Minibinder variants against a PDEase domain-containing protein

The starting design is a 78-residue minibinder that lays two helices against a mostly helical surface of its target, a PDEase domain-containing protein from Euteleostomi. All structures and binding outcomes here are computed, not measured.

Target sequence: MADGGYNAKSRTHRSLLLCLLMTSCDLSDQTKGWKTTRKIAELIYKEFFSQGDLEKAMGNRPSEMMDREKAYIPELQISFMEHIAMPIYKLLSELFPAATELFDRVSANKEQWTKVSHKFTIRGLPSNNSLDFLDQEYELLQAQGAFGSDHCLNGCLDDTDGGQCQ

Starting design: NSSDEEQNAIEDQKQLKIIQENGEIYQKALANYKEVSKKYESGAASREEYVQATLGAWQTLLRYPRLTRQFREVVYSR

Binder helix 2 supplies most of the interface, covering a nonpolar stretch that includes target Leu16, Phe80, Ile88 and Leu91, with arginines forming salt bridges on either side. Helix 1 rests on target Leu54, Met58 and His83. Each design is built on and compared with the best so far, called the template.

With phenylalanine in place of Tyr50, the binder's predicted affinity falls. Tyr50, in helix 2, lies against target Leu91. The replacement removes only a hydroxyl, but the variant cannot be placed reliably on the target, and the old contact does not explain the loss.

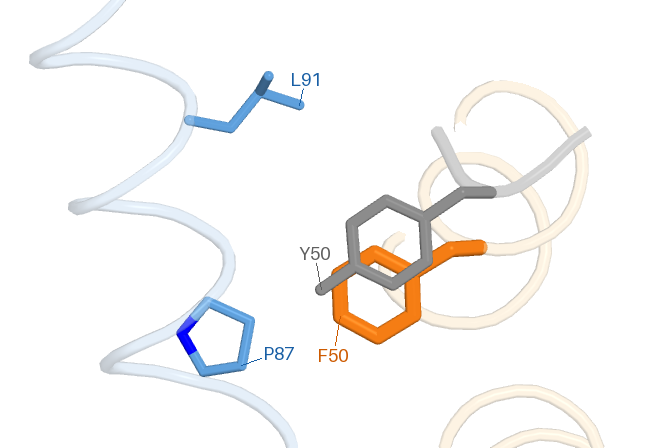
Phenylalanine in place of Tyr50 near target Pro87 and Leu91, with the old side chain gray, the new one orange and target residues blue. The close-ups each come from a single predicted structure, whose polar contacts are dashed; only those that persist from model to model count as bonds in the text.

Putting valine in place of Ile19 and proline in place of Leu61 lowers the computed affinity. In the template, Ile19 in helix 1 meets target Gln51 and Glu55, and Leu61 in helix 2 meets target Phe80. The variant's position is uncertain. Proline may disrupt helix 2, though its effect cannot be separated from that of the shorter valine.

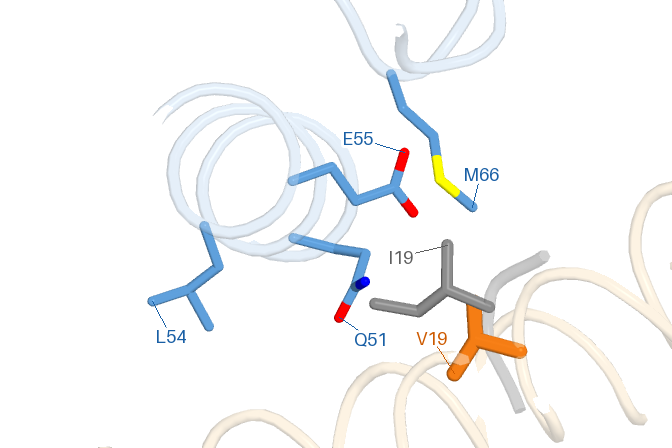
Valine in place of Ile19, with target Gln51, Leu54, Glu55 and Met66.

Aspartate in place of Arg66 is predicted to reduce affinity. This helix 2 arginine forms a salt bridge with target Asp29. Reversing the charge plausibly turns attraction into repulsion, although there is no dependable model of the new complex to confirm it.

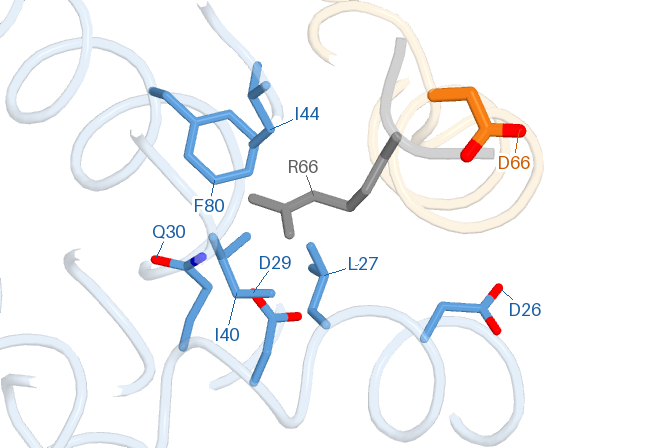
Aspartate in place of Arg66, overlaid on the template's pose, near target Asp26, Asp29 and Gln30.

Lysine in place of Gln52, together with glutamine in place of Val75, leaves the modelled hold on the target tighter. Both sit in helix 2. Lys52 keeps the contact with target Leu16. Val75 has no steady partner, whereas Gln75 hydrogen-bonds to target Ser28 and the backbone of Cys25 and Asp26. Those bonds may explain the gain, but neither replacement is tested alone. Both enter the template.

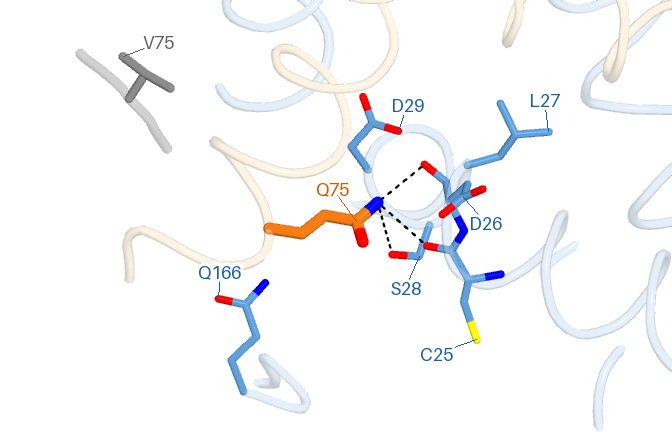
Glutamine in place of Val75, with the old binder overlaid on the new pose, near target Cys25, Asp26 and Ser28.

The expected effect of histidine in place of Gln75 and phenylalanine in place of Tyr76 is to weaken binding. His75 rests against target Asp29 without the glutamine's hydrogen bonds, and neither ring at binder position 76 finds a lasting contact. Target Ile88 also trades binder Leu55 for Trp58. The lost bonds are a plausible cause, though the paired replacement leaves this open.

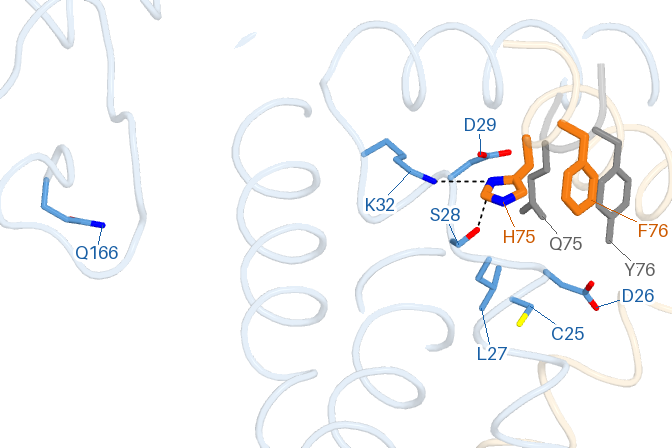
Histidine in place of Gln75 and phenylalanine in place of Tyr76, near target Cys25, Asp26, Ser28 and Asp29.

Between the template and a design with serine in place of Lys34 and leucine in place of Ser77, the better predicted binder is the template, by far. Lys34 in helix 1 leans on target His83, while Ser77 at the end of helix 2 has no regular partner. Serine may be too short to reach that histidine, but with two replacements and no trustworthy placement, the size of the loss is unexplained.

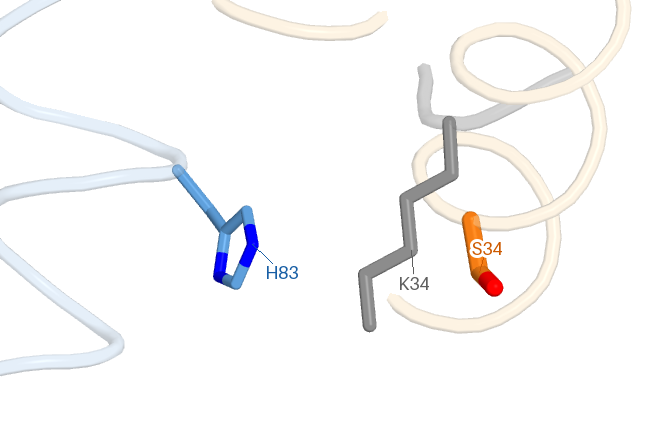
Serine in place of Lys34, beside target His83.

With alanine in place of Trp58, predicted affinity rises sharply. The tryptophan, midway along helix 2, touches target Thr23, Asp26, Leu27, Phe80 and Ile84, while alanine touches only Ile88. The binder shifts: its Leu61 gains target Met65 and Ile84, and its Leu62 gains target Asp26. In helix 1, Ile19 leaves target Gln51 and Glu55, and Tyr26 leaves target Ile84. The bulky ring, for all its contacts, may keep the helix from seating well. This design becomes the template.

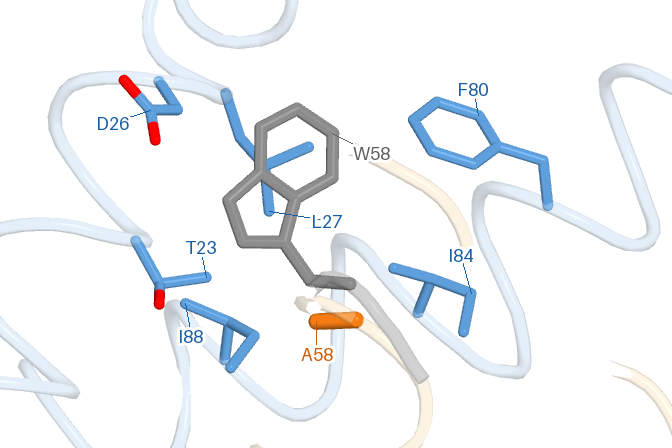
Alanine in place of Trp58, among target Thr23, Asp26, Leu27, Phe80, Ile84 and Ile88.

Putting methionine in place of Gln75 keeps computed affinity about the same. In the shifted pose, Gln75 has lost its earlier hydrogen bonds and only grazes target Met58. Methionine finds a nonpolar partner in target Leu54, apparently to little benefit, so glutamine stays.

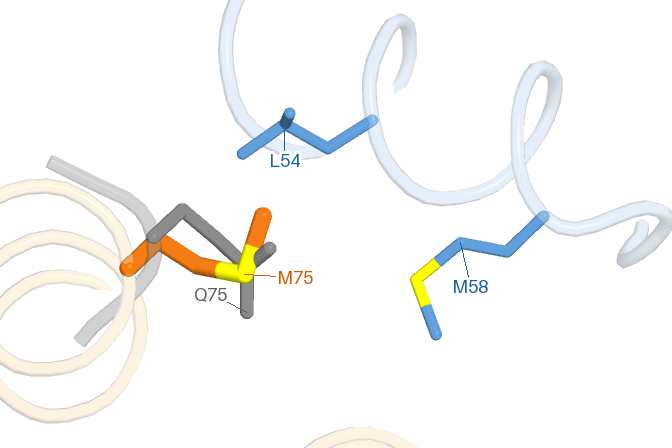
Methionine in place of Gln75, near target Leu54 and Met58.

Leucine in place of Pro65 is predicted to enhance affinity. Both residues contact target Phe48 from helix 2, but leucine restores a backbone amide hydrogen and may give a more regular helix. Hydrogen bonds appear from binder Gln13, Gln59 and Tyr64 to the target's Met58 backbone, Thr23 and Ser63, respectively. Meanwhile binder Leu61 and Tyr64 leave target Met65, and binder Leu62 leaves target Leu27. Leu65 is carried forward.

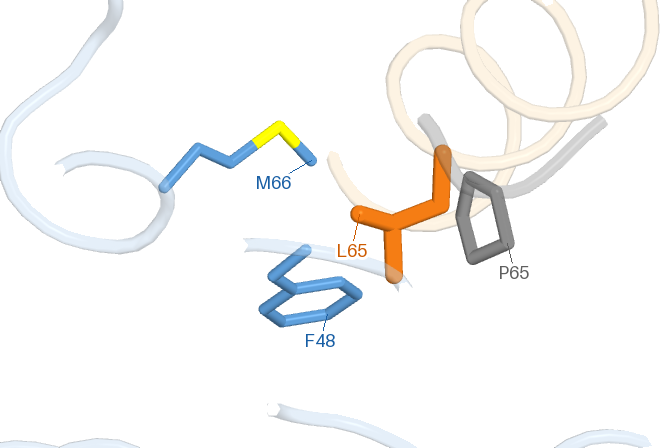
Leucine in place of Pro65, beside target Phe48 and Met66.

Tyrosine in place of Arg47 leaves the modelled hold much as it was. Early in helix 2, the salt bridge to target Glu94 gives way to a hydrogen bond with that residue and packing against target Met1 and Leu91. The exchange seems about even, and the template keeps arginine.

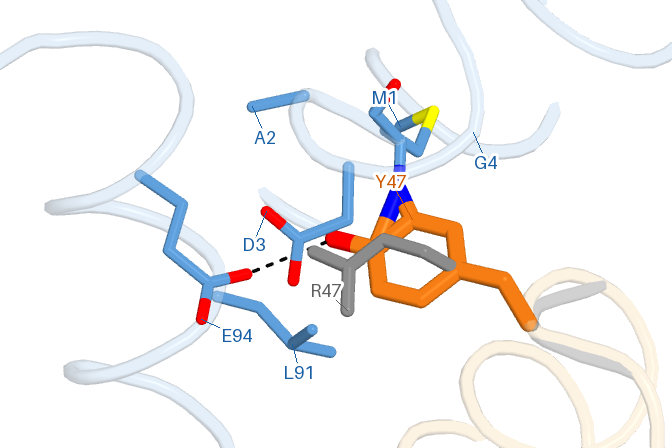
Tyrosine in place of Arg47, near target Met1, Leu91 and Glu94.

Phenylalanine in place of Leu30 is expected to leave binding essentially as is. The larger helix 1 side chain keeps target His83 and adds Ile84, but binder Tyr26 loses target Met65 and binder Tyr33 loses target Pro87. These changes may cancel, and leucine is retained.

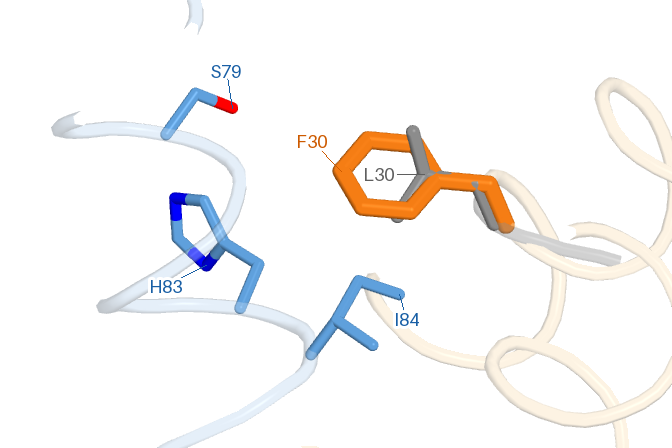
Phenylalanine in place of Leu30, with target Ser79, His83 and Ile84.

Of the template and a design with valine in place of Glu48 and asparagine in place of Tyr76, neither is the clearly better predicted binder. Either residue at binder position 48 only brushes target Thr12, His13 and Leu16, and Asn76 gives up a faint contact with target Ser50. Binder Leu61 regains target Met65 as binder Leu30 loses target His83. Both replaced positions appear peripheral, and the template stands.

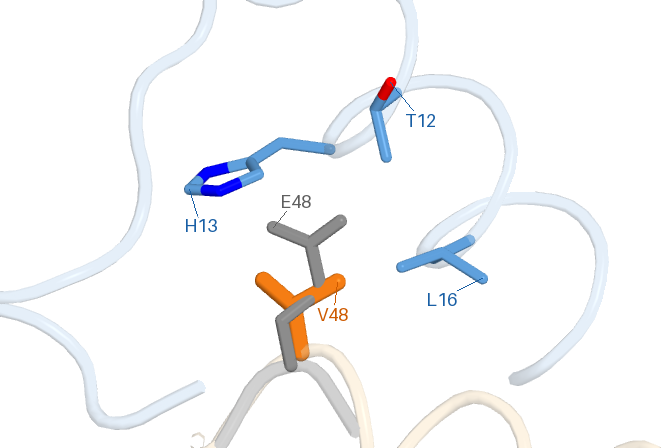
Valine in place of Glu48, near target Thr12, His13 and Leu16.

With isoleucine in place of Val51, predicted affinity stays about where it was. Both helix 2 side chains lie against target Leu16 and Leu91, suggesting room for an extra carbon but no need for it. Binder Tyr64 and Phe71 pick up target Met65 and Leu54, while binder Leu30 and Lys52 lose target His83 and Leu16. Valine stays.

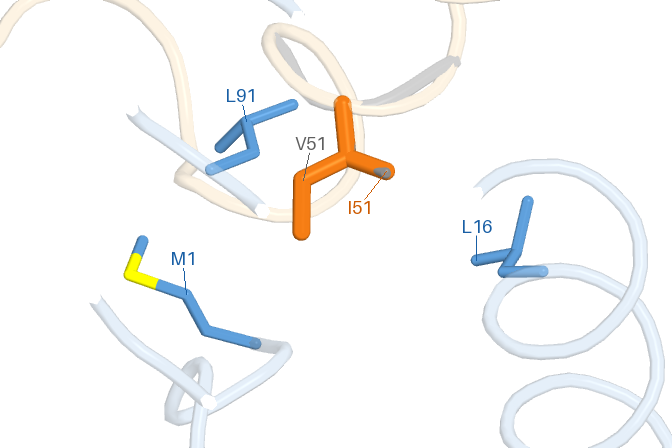
Isoleucine in place of Val51, with target Met1, Leu16 and Leu91.

Putting isoleucine in place of Leu55 keeps computed affinity roughly unchanged. Either isomer covers target Leu16, Cys19 and Leu20 from helix 2, so this patch seems to accept both shapes. Binder Gln59 loses its hydrogen bond to target Thr23 at no evident net cost. The template keeps leucine.

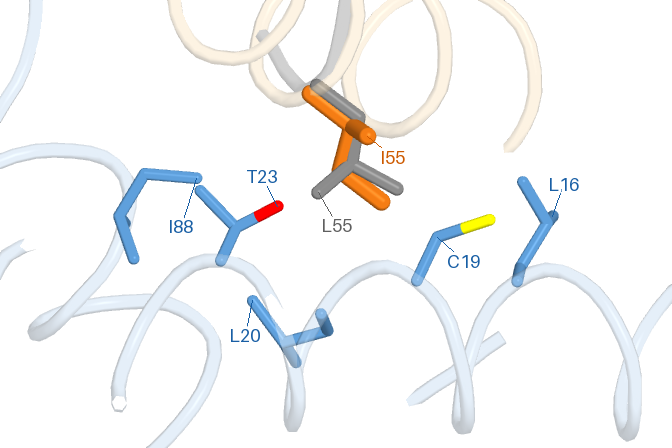
Isoleucine in place of Leu55, near target Leu16, Cys19, Leu20 and Thr23.

Glutamate in place of Lys52 and alanine in place of Thr68 are together predicted to roughly preserve affinity. Glu52 scarcely reaches target Leu16, which lysine rests on. Farther along helix 2, Ala68 keeps target Gln51 but loses Met66, while binder Tyr64 gains target Met65. The charge reversal and smaller side chain seem tolerated as a pair, but neither is adopted.

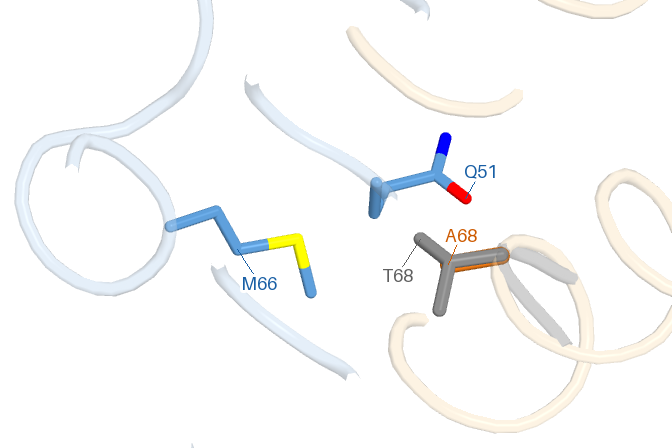
Alanine in place of Thr68, beside target Gln51 and Met66.

The best design overall carries Lys52, Ala58, Leu65 and Gln75. It is predicted to bind far better than the start, and its interface is modelled with confidence.

Final design: NSSDEEQNAIEDQKQLKIIQENGEIYQKALANYKEVSKKYESGAASREEYVKATLGAAQTLLRYLRLTRQFREVQYSR

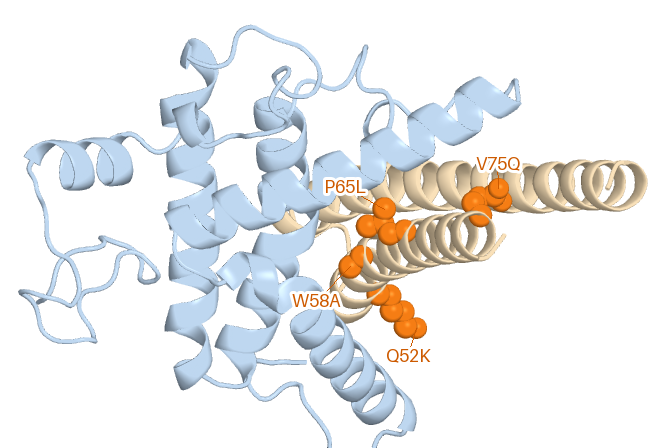
The final complex, with the target pale blue, the binder pale orange and side chains that differ from the start as orange spheres.

The predictions favor a largely nonpolar face on helix 2. Binder Tyr50, Val51, Thr54 and Leu55 cover the target around Leu16, Ile88 and Leu91, with isoleucine tolerated at 51 or 55. Small alanine is much preferred to tryptophan at binder position 58, Leu61 lies against target Phe80 and Ile84, and leucine is preferred to proline at 65, opposite target Phe48. Helix 1 adds Leu30, Tyr33 and Lys34 around target His83.

Around that core, the models favor side chains that pair with the target's acids: arginine or tyrosine at binder position 47 for target Glu94, and binder Arg72, never varied, for target Glu47. Lys52 and Gln75 help as a pair in the earlier pose but appear replaceable after the shift. The predictions, all made before that shift, argue against phenylalanine at 50, aspartate at 66, and the binder pairs Val19 with Pro61, His75 with Phe76, and especially Ser34 with Leu77.